# Nanobody substitutions against a Saccharomonospora DUF1905 protein

The binder covers a stretch of aromatic strands and adjoining arginine-rich loops on a DUF1905 domain-containing protein from Saccharomonospora. All structures and binding outcomes here are computed predictions, not measurements.

Target sequence: MITEFDARLWVWDPERRDSWMFATLPEDLAEDIRALAGPRRGFGSSRVRVGIGATRWSTSVFPDRTRGYLLPVKRAVRRAEGLRPGDVATVSLELLEL

Starting nanobody: QVQLVESGGGSVQAGGSLRLSCAASGSISSIDDMGWYRQAPGKQRELVAAIYSLGFTNYADFVKGRFTISRDNAKNTVYLQMNSLKPEDTAVYYCKAARTGRRNPGLIYDYWGQGTQVTVSS

Folding the sequences together gives this model.
């Protein structure tokens, strides 16, 4: 199942130059991921294939107590796609279920 | 095969502190995530804290800032500093490690320690 959504990008700690950038998943997608975690593995993270612009990669989305689920955006992806904090990116996301 | 060995459990009076350690050993290339669960008598095993490979942490609501998880990636070791302990924290604490599959990145492999007893008396 592939879902597409727009997300505003933000940084974990804006006072650190090496801080991670994240996209917060829409609430309805976060609810779907929680419901699909029937055979729970890991620590509530879910494996995904992600696309932004021309870049595709595999990573995990992580549960967050207040935000639902967070998608980390690697520095290499930020550079390849010219992403800055505050930008809105179109994200394609596929859950890697097996 | 990965083995997890917990240490640092024991008995302490309410208000006291304990530091749990969990060392991973065996044929591992890397462990992605590590964390702690606990199981009190008559209760189900529940998450206490997790630390992900990126350094991001997640805590159960009952922790309320009393516990801190940390990780030494060079030693494949996770720590749980437990402060302001209460009798309701009495449980067996289990270390858990998780990694993703190399050939199938959608698969997650979990490894469990044997557990260490924590007893908090009034």
């Amino acid at each position: 199942m592939i879902t597409e959504f727009d997300a505003r990008l933000w940084v974990w700690d804006p006072e650190r130059r090496d801080s991670w950038m994240f996209a917060t998943l829409p609430e309805d997608l976060a609810e779907d991921i929680r419901a699909l975690a029937g055979p729970r593995r890991g620590f509530g993270s879910s494996r995904v294939r992600v696309g932004i612009g021309a870049t595709r990669w595999s990573t995990s989305v992580f549960p967050d107590r207040t935000r639902g689920y967070l998608l980390p955006v690697k520095r290499a992806v930020r550079r390849a796609e010219g992403l800055r904090p505050g930008d809105v990116a179109t994200v394609s996301l596929e859950l890697l279920e097996l | 095969q990965v083995q997890l060995v917990e240490s640092g459990g024991g008995s302490v009076q309410a208000g006291g502190s304990l530091r749990l350690s969990c060392a991973a050993s065996g044929s591992i290339s890397s462990i992605d995530d590590m964390g702690w669960y606990r199981q009190a008598p008559g209760k189900q095993r529940e998450l206490v804290a997790a630390i992900y490979s990126l350094g991001f942490t997640n805590y159960a609501d009952f922790v309320k800032g009393r516990f801190t998880i940390s990780r030494d990636n060079a030693k494949n070791t996770v720590y749980l500093q437990m402060n302001s302990l209460k009798p309701e924290d009495t449980a067996v604490y289990y270390c858990k490690a998780a990694r993703t599959g190399r050939r199938n990145p959608g698969l997650i492999y979990d490894y469990w320690g044997q557990g260490t007893q924590v007893t908090v008396s009034s």

Numbering is sequential along each chain and follows no antibody scheme. Binder D33, Y37, L47, A50, Y52, K96 and A98 initially surround the target's loop residue F43. CDR2 lies across the aromatic strands, while CDR3 meets target R41, G42 and R47. Each trial modifies the baseline, the best design so far.

## Trial 1: Y52->R + D110->T

Judged against the starting baseline, Y52->R + D110->T confers diminished predicted binding. Binder Y52 in CDR2 touches target F43 and F62 and hydrogen-bonds to the F43 backbone. Binder D110 in CDR3 lies against target R41 and bonds to the G42 backbone. The variant has no reliable pose, but a more positive binder may suit this arginine-rich surface poorly.

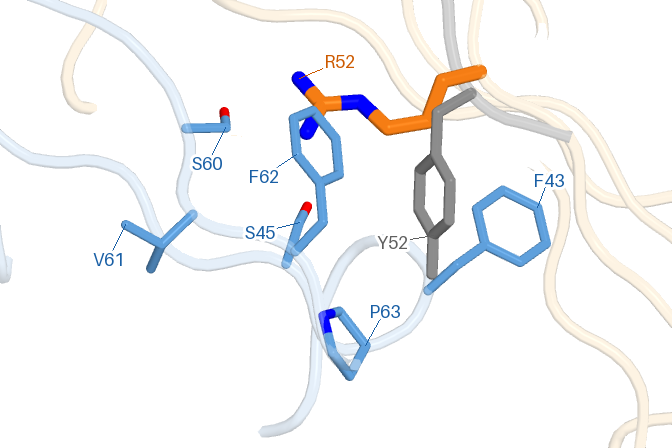
Y52->R overlaid on the baseline pose, with the old side chain gray, the new one orange and target residues, including F43 and F62, blue. Throughout, dashed lines are the polar contacts of just the one model drawn; the description keeps to bonds found in a majority of the models.

## Trial 2: L54->F + G106->A

When L54->F + G106->A is introduced, predicted binding improves. In CDR2, F54 keeps leucine's contacts with target W20, F62 and P72 and adds F22. In CDR3, G106 only grazes target R47 and L96, whereas alanine rests against target L96 and E97. Both substitutions plausibly fill spare space, though their contributions cannot be separated. Both enter the baseline.

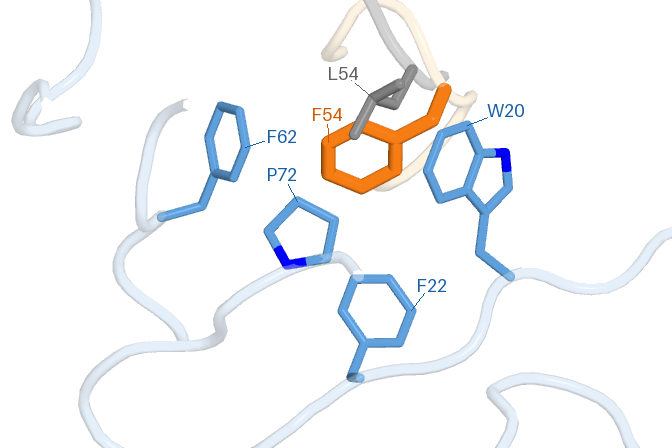
L54->F among target W20, F22, F62 and P72.

## Trial 3: D33->F + A50->P + T100->I

The combination D33->F + A50->P + T100->I greatly weakens the predicted interaction. In the baseline, binder D33 (CDR1) and A50 (CDR2) flank target F43, and binder T100 (CDR3) meets target R47. The new contacts are uncertain. Phenylalanine may crowd the pocket holding target F43, and proline may distort the strand lining it.

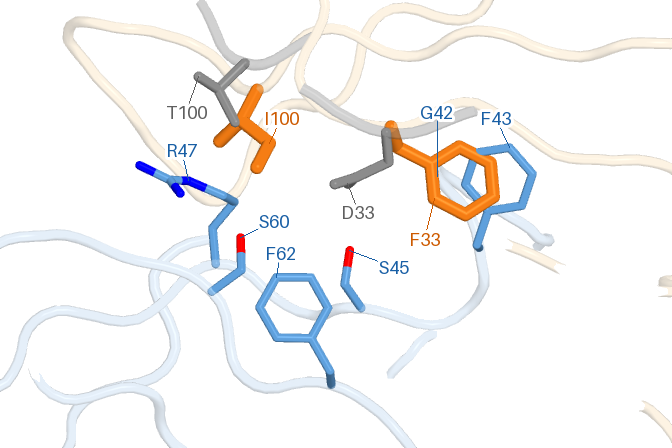
D33->F and T100->I overlaid on the baseline pose, near target F43 and R47.

## Trial 4: D33->L + Y52->W + F54->I

Introduced into the baseline, D33->L + Y52->W + F54->I produces a large loss in predicted binding. Binder D33 and Y52 both border target F43, so larger replacements may not fit. Isoleucine also removes the binder ring that meets target W20, F22 and F62. With no dependable pose, these explanations remain inferences.

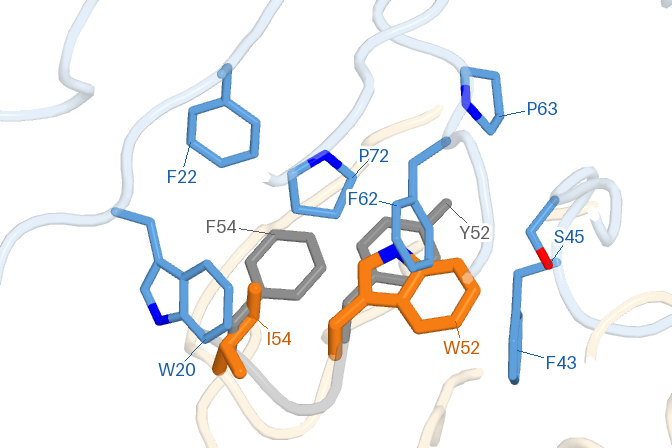
F54->I and Y52->W overlaid on the baseline pose, near target W20, F43 and F62.

## Trial 5: D33->L + L107->K

Against the baseline, D33->L + L107->K confers sharply diminished predicted binding. Binder D33 contacts target F43, while L107 in CDR3 only brushes target E97. Lysine could in principle pair with that glutamate, but no settled pose supports this. Losing the small acidic side chain beside target F43 may be the cost.

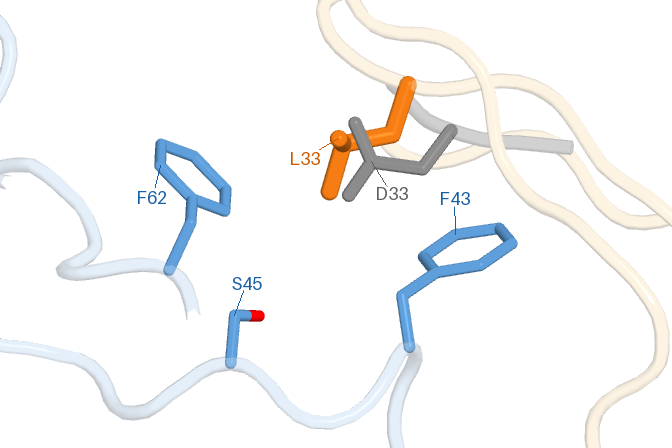
D33->L beside target F43, S45 and F62.

## Trial 6: F56->N + A106->L + I108->D

When F56->N + A106->L + I108->D is introduced, predicted binding declines steeply. Binder F56 in CDR2 covers target W12, D64 and L70. In CDR3, A106 meets target L96 and E97, and binder I108 leans on target R47. The variant cannot be placed reliably. Its short polar replacements probably sacrifice nonpolar packing, and leucine may be too large for alanine's space.

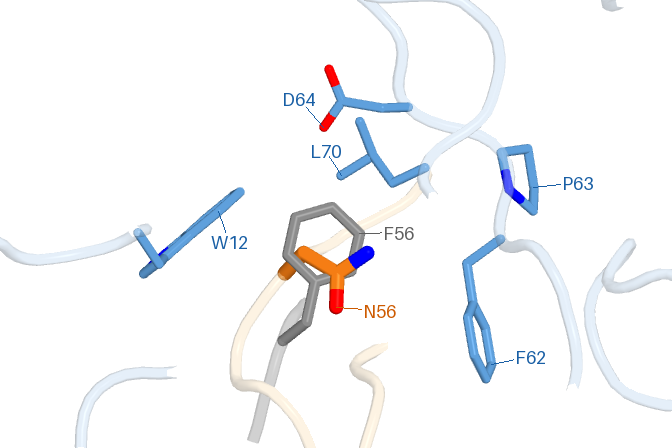
F56->N near target W12, D64 and L70.

## Trial 7: A50->F + F54->W + K96->E

Together, A50->F + F54->W + K96->E greatly weakens the modelled interaction. Binder A50 adjoins target F43, and binder F54 already reaches target W20 and F22, so extra bulk could crowd either site. Glutamate cannot donate the hydrogen bond that K96 in CDR3 gives to the target G42 backbone. No clear pose emerges to distinguish these possibilities.

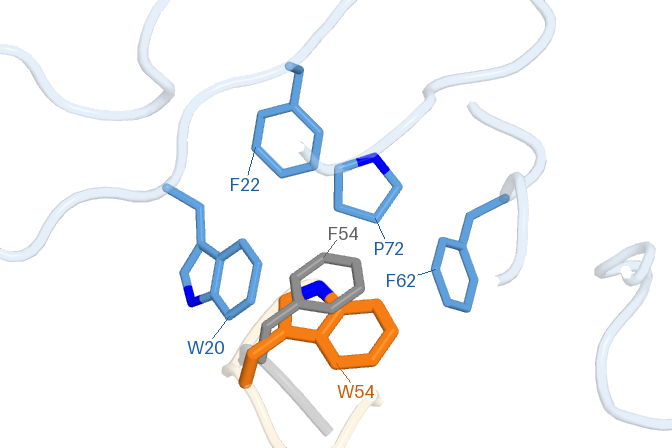
F54->W overlaid on the baseline pose, among target W20, F22, F62 and P72.

## Trial 8: Y59->F + D110->N

Introduced into the baseline, Y59->F + D110->N produces a large predicted loss in binding. Binder Y59 in CDR2 bonds to target R65 through its backbone, which phenylalanine could also do. Binder D110 sits against target R41 and bonds to the G42 backbone, so its charge may matter. The variant's placement is uncertain, and the old contacts do not fully explain so large a loss.

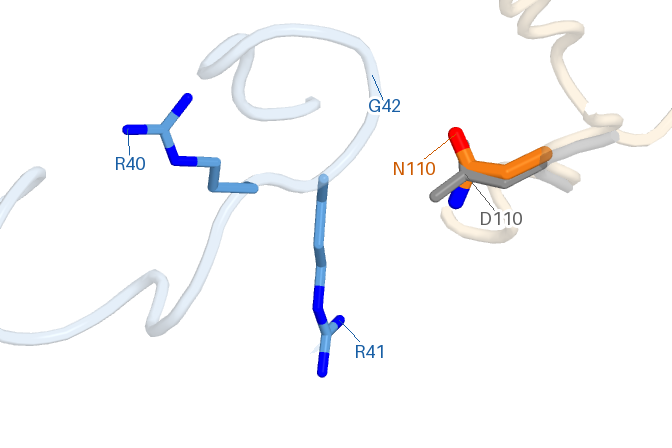
D110->N beside target R40, R41 and G42.

## Trial 9: Y52->M + F56->N

Judged against the baseline, Y52->M + F56->N confers much weaker predicted binding. CDR2 gives up the ring that meets target F43 and F62 and the ring over target W12 and L70. The new arrangement is unresolved, but methionine lacks tyrosine's hydrogen-bonding hydroxyl, and neither replacement is likely to cover this aromatic surface as well.

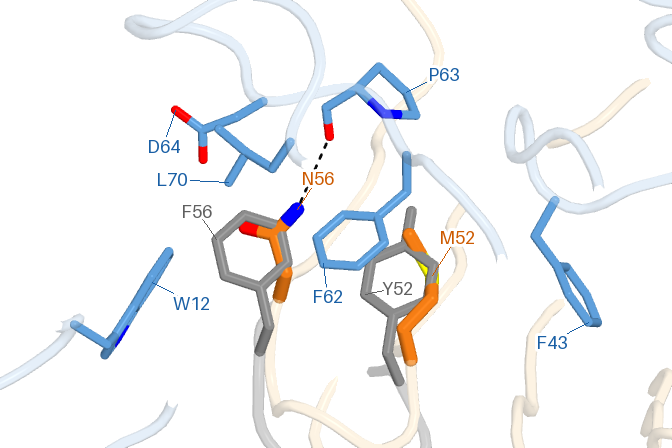
F56->N and Y52->M near target W12, F43, F62 and L70.

## Trial 10: M34->E + A50->T + Y52->W

When M34->E + A50->T + Y52->W is introduced, predicted binding falls sharply, and no trustworthy pose remains. Binder M34 in CDR1 has only marginal contact with target F43. This position usually faces the nanobody core, where a charge could disturb the fold. Enlarging binder A50 and Y52 may also narrow the space around target F43.

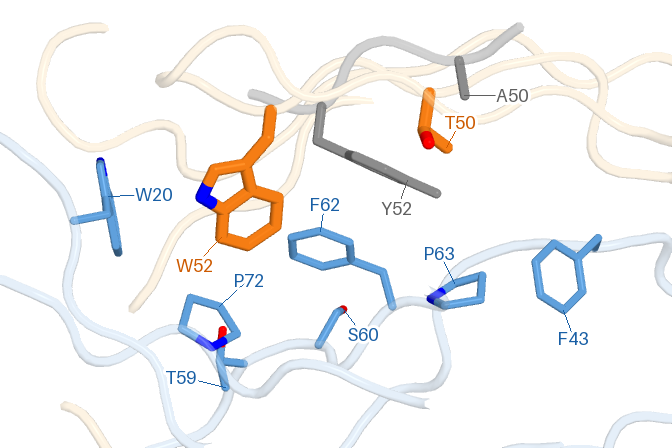
Y52->W and A50->T near target F43, S60 and F62.

## Trial 11: F54->N + A106->G

The pair F54->N + A106->G weakens the predicted interaction. The binder loses the ring lying against target W20, F22, F62 and P72, along with the methyl group near target L96 and E97. Although the new contacts cannot be assigned, the result fits the packing explanation from trial 2.

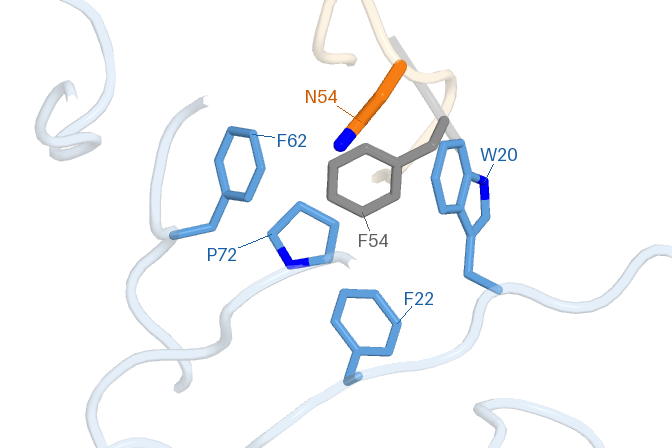
F54->N among target W20, F22, F62 and P72.

## Trial 12: M34->V + A98->I

Introduced into the baseline, M34->V + A98->I produces a large drop in predicted binding. Binder A98 in CDR3 touches target F43, which binder M34 scarcely reaches. Branched hydrophobic side chains may crowd the pocket or shift its supporting strands, though there is no reliable pose to confirm this.

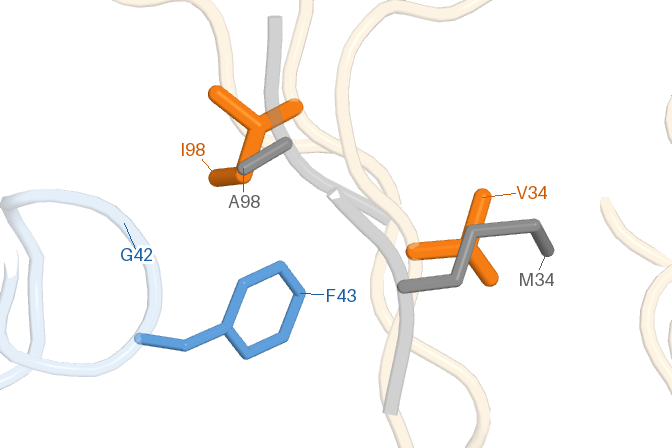
A98->I and M34->V beside target G42 and F43.

## Trial 13: A50->V + Y52->T + F56->L

Compared with the baseline, A50->V + Y52->T + F56->L confers greatly diminished predicted binding. The variant's position is unclear. Valine adds bulk beside target F43, threonine probably cannot span target F43 and F62 as tyrosine does, and leucine offers target W12 no flat ring. Any of these could contribute.

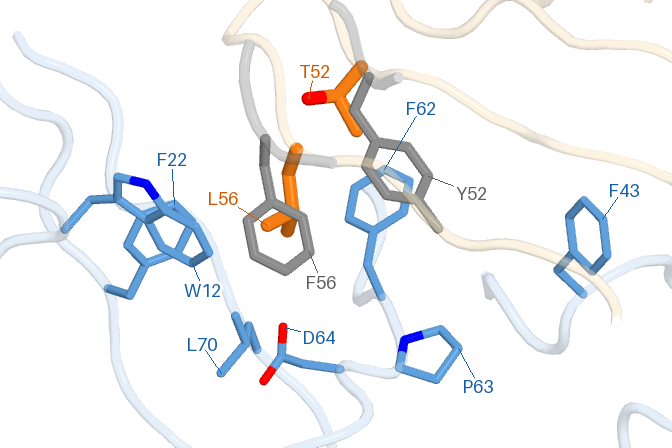
F56->L and Y52->T near target W12, F43, F62 and L70.

## Trial 14: T57->P + A98->D + T100->V

When T57->P + A98->D + T100->V is introduced, predicted binding improves greatly. Binder T57 in CDR2 has no consistent partner, but proline reaches target W20. Binder D98 keeps alanine's contact with target F43 and adds G42, while binder V100 stays against target R47.

Neighbouring contacts shift too. Binder F54 gains a backbone hydrogen bond to target W20, and binder F56 leaves target D64 for W20 and F22. Binder Y52 loses its packing and hydrogen bond with target F43. Proline may reshape CDR2 favorably, and aspartate may suit the basic target loop, but neither effect is isolated. All three substitutions enter the baseline.

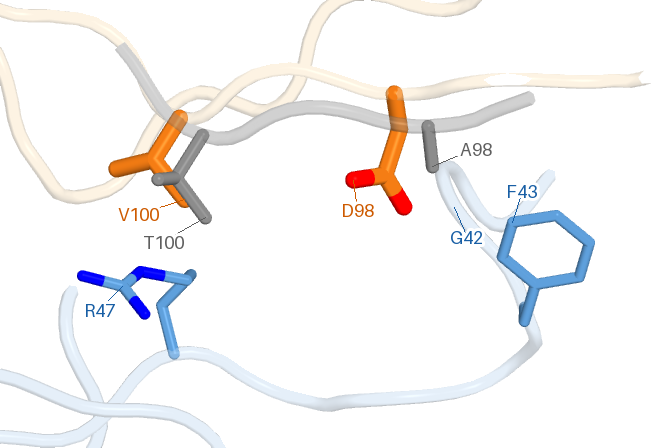
A98->D and T100->V beside target G42, F43 and R47.

## Trial 15: F56->Y + K96->L

The pair F56->Y + K96->L strengthens the predicted interaction. Binder Y56 stays on target W12, trades W20 and F22 for D64 and L70, and hydrogen-bonds to D64. Binder L96 keeps lysine's packing against target G42 and F43 but loses its bond to the G42 backbone.

Binder framework residue Y37 now bonds to that backbone, giving up contact with target F43, and binder Y52 bonds to the target P63 backbone. The new hydrogen bonds plausibly outweigh the loss. Both substitutions carry forward.

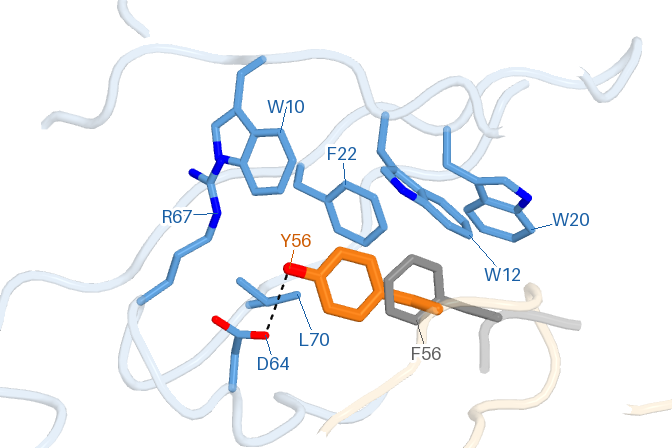
F56->Y among target W12, W20, F22, D64 and L70.

## Trial 16: M34->W + Y56->I

Introduced into the baseline, M34->W + Y56->I produces a large loss in predicted binding. Binder W34, like methionine, only skims target F43. Binder I56 touches target W12 and F22 but loses L70 and D64, including the hydrogen bond. Nearby, binder N58 loses its hold on target D64 and the R65 backbone. Disruption of this polar network is a likely cause, though tryptophan may also strain the nanobody core.

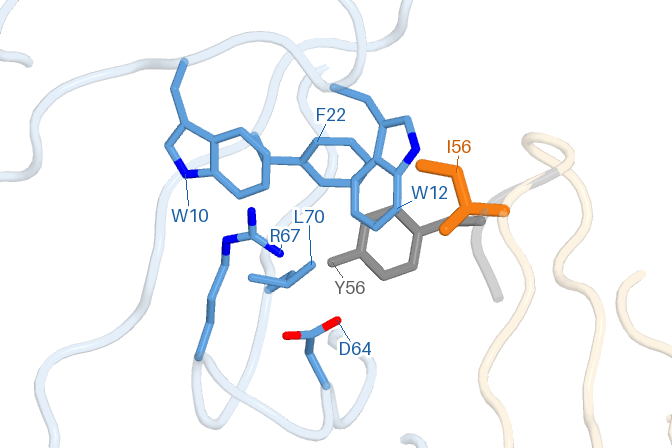
Y56->I near target W12, F22, D64 and L70.

## Trial 17: F54->D + A106->G

Judged against the baseline, F54->D + A106->G confers far weaker predicted binding. Binder F54 sits among target W20, F22 and F62, and binder A106 touches target L96. No convincing pose emerges, but burying a carboxylate among aromatic rings is probably costly, and glycine may give up the CDR3 contact.

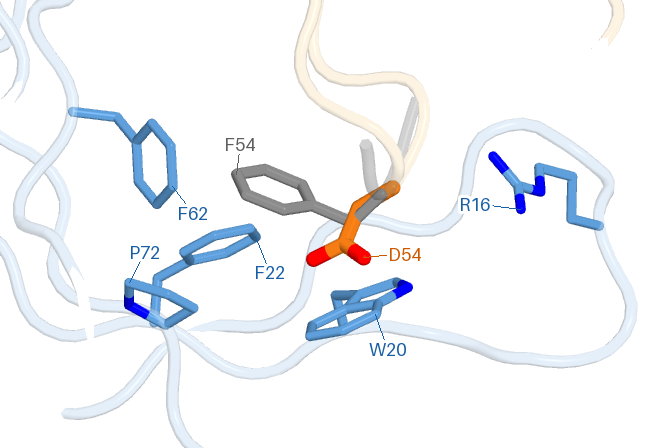
F54->D overlaid on the baseline pose, near target R16, W20, F22 and F62.

## Trial 18: Y52->F + F54->Y

When Y52->F + F54->Y is introduced, predicted binding declines sharply. Binder F52 keeps target F62 and regains F43, but loses the bond to the P63 backbone. Binder Y54 retains its aromatic neighbours and adds target P72. Binder N58 exchanges its contacts with target D64 and R65 for a bond to the P63 backbone.

Packing remains extensive and does not explain the loss. Removing the hydroxyl at binder position 52, or burying one at 54, may be responsible.

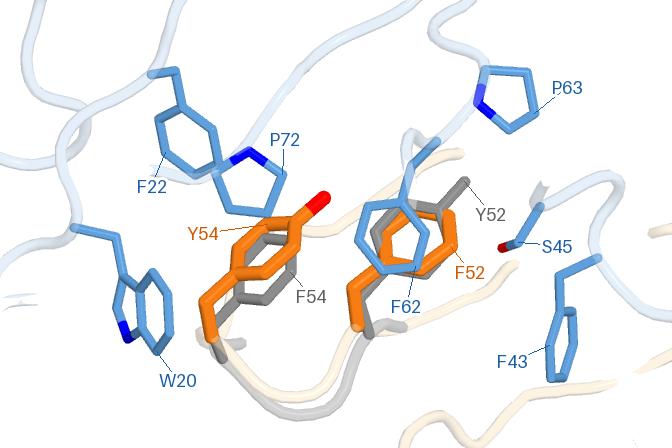
F54->Y and Y52->F among target W20, F22, F43, F62 and P63.

## The resulting design

The best design is the baseline from trial 15, which is predicted to bind far better than the start. It carries L54->F + F56->Y + T57->P + K96->L + A98->D + T100->V + G106->A.

Final nanobody: QVQLVESGGGSVQAGGSLRLSCAASGSISSIDDMGWYRQAPGKQRELVAAIYSFGYPNYADFVKGRFTISRDNAKNTVYLQMNSLKPEDTAVYYCLADRVGRRNPALIYDYWGQGTQVTVSS

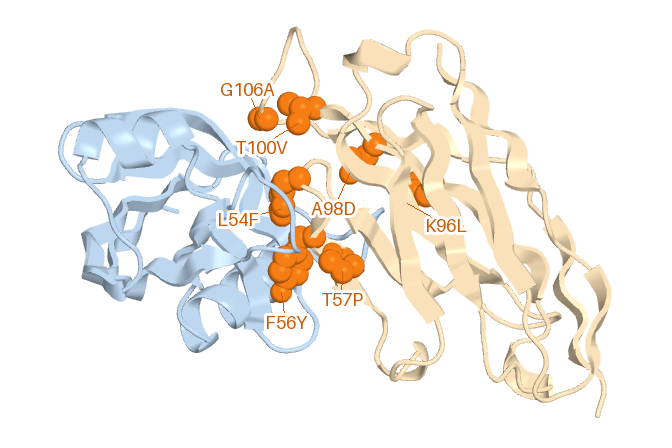
The whole final complex, with the target pale blue, the binder pale orange and side chains that differ from the start as orange spheres.

## What this target wants from a binder

The predictions favor an aromatic CDR2 over the target's strands. Binder Y52 meets target F62 and bonds to the P63 backbone. Binder F54 supplies a nonpolar ring for target W20, F22 and F62. Binder Y56 covers target W12 and L70 and bonds to D64, supported by binder N58. Proline at binder position 57 may help shape this loop.

Around target G42 and F43, the favored binder pocket combines small A50, acidic D33 and D98, nonpolar L47 and L96, and a hydrogen bond from Y37. In CDR3, V100 and I108 provide nonpolar contact with target R47, which also bonds to the backbone of binder P105. A small alanine at binder position 106 reaches target L96.

The predictions disfavor extra bulk at binder positions 33 and 50, replacement of M34, Y52 or D110, polar groups at 54, and loss of the ring at 56. Every trial combines substitutions, so these preferences for individual positions remain inferences.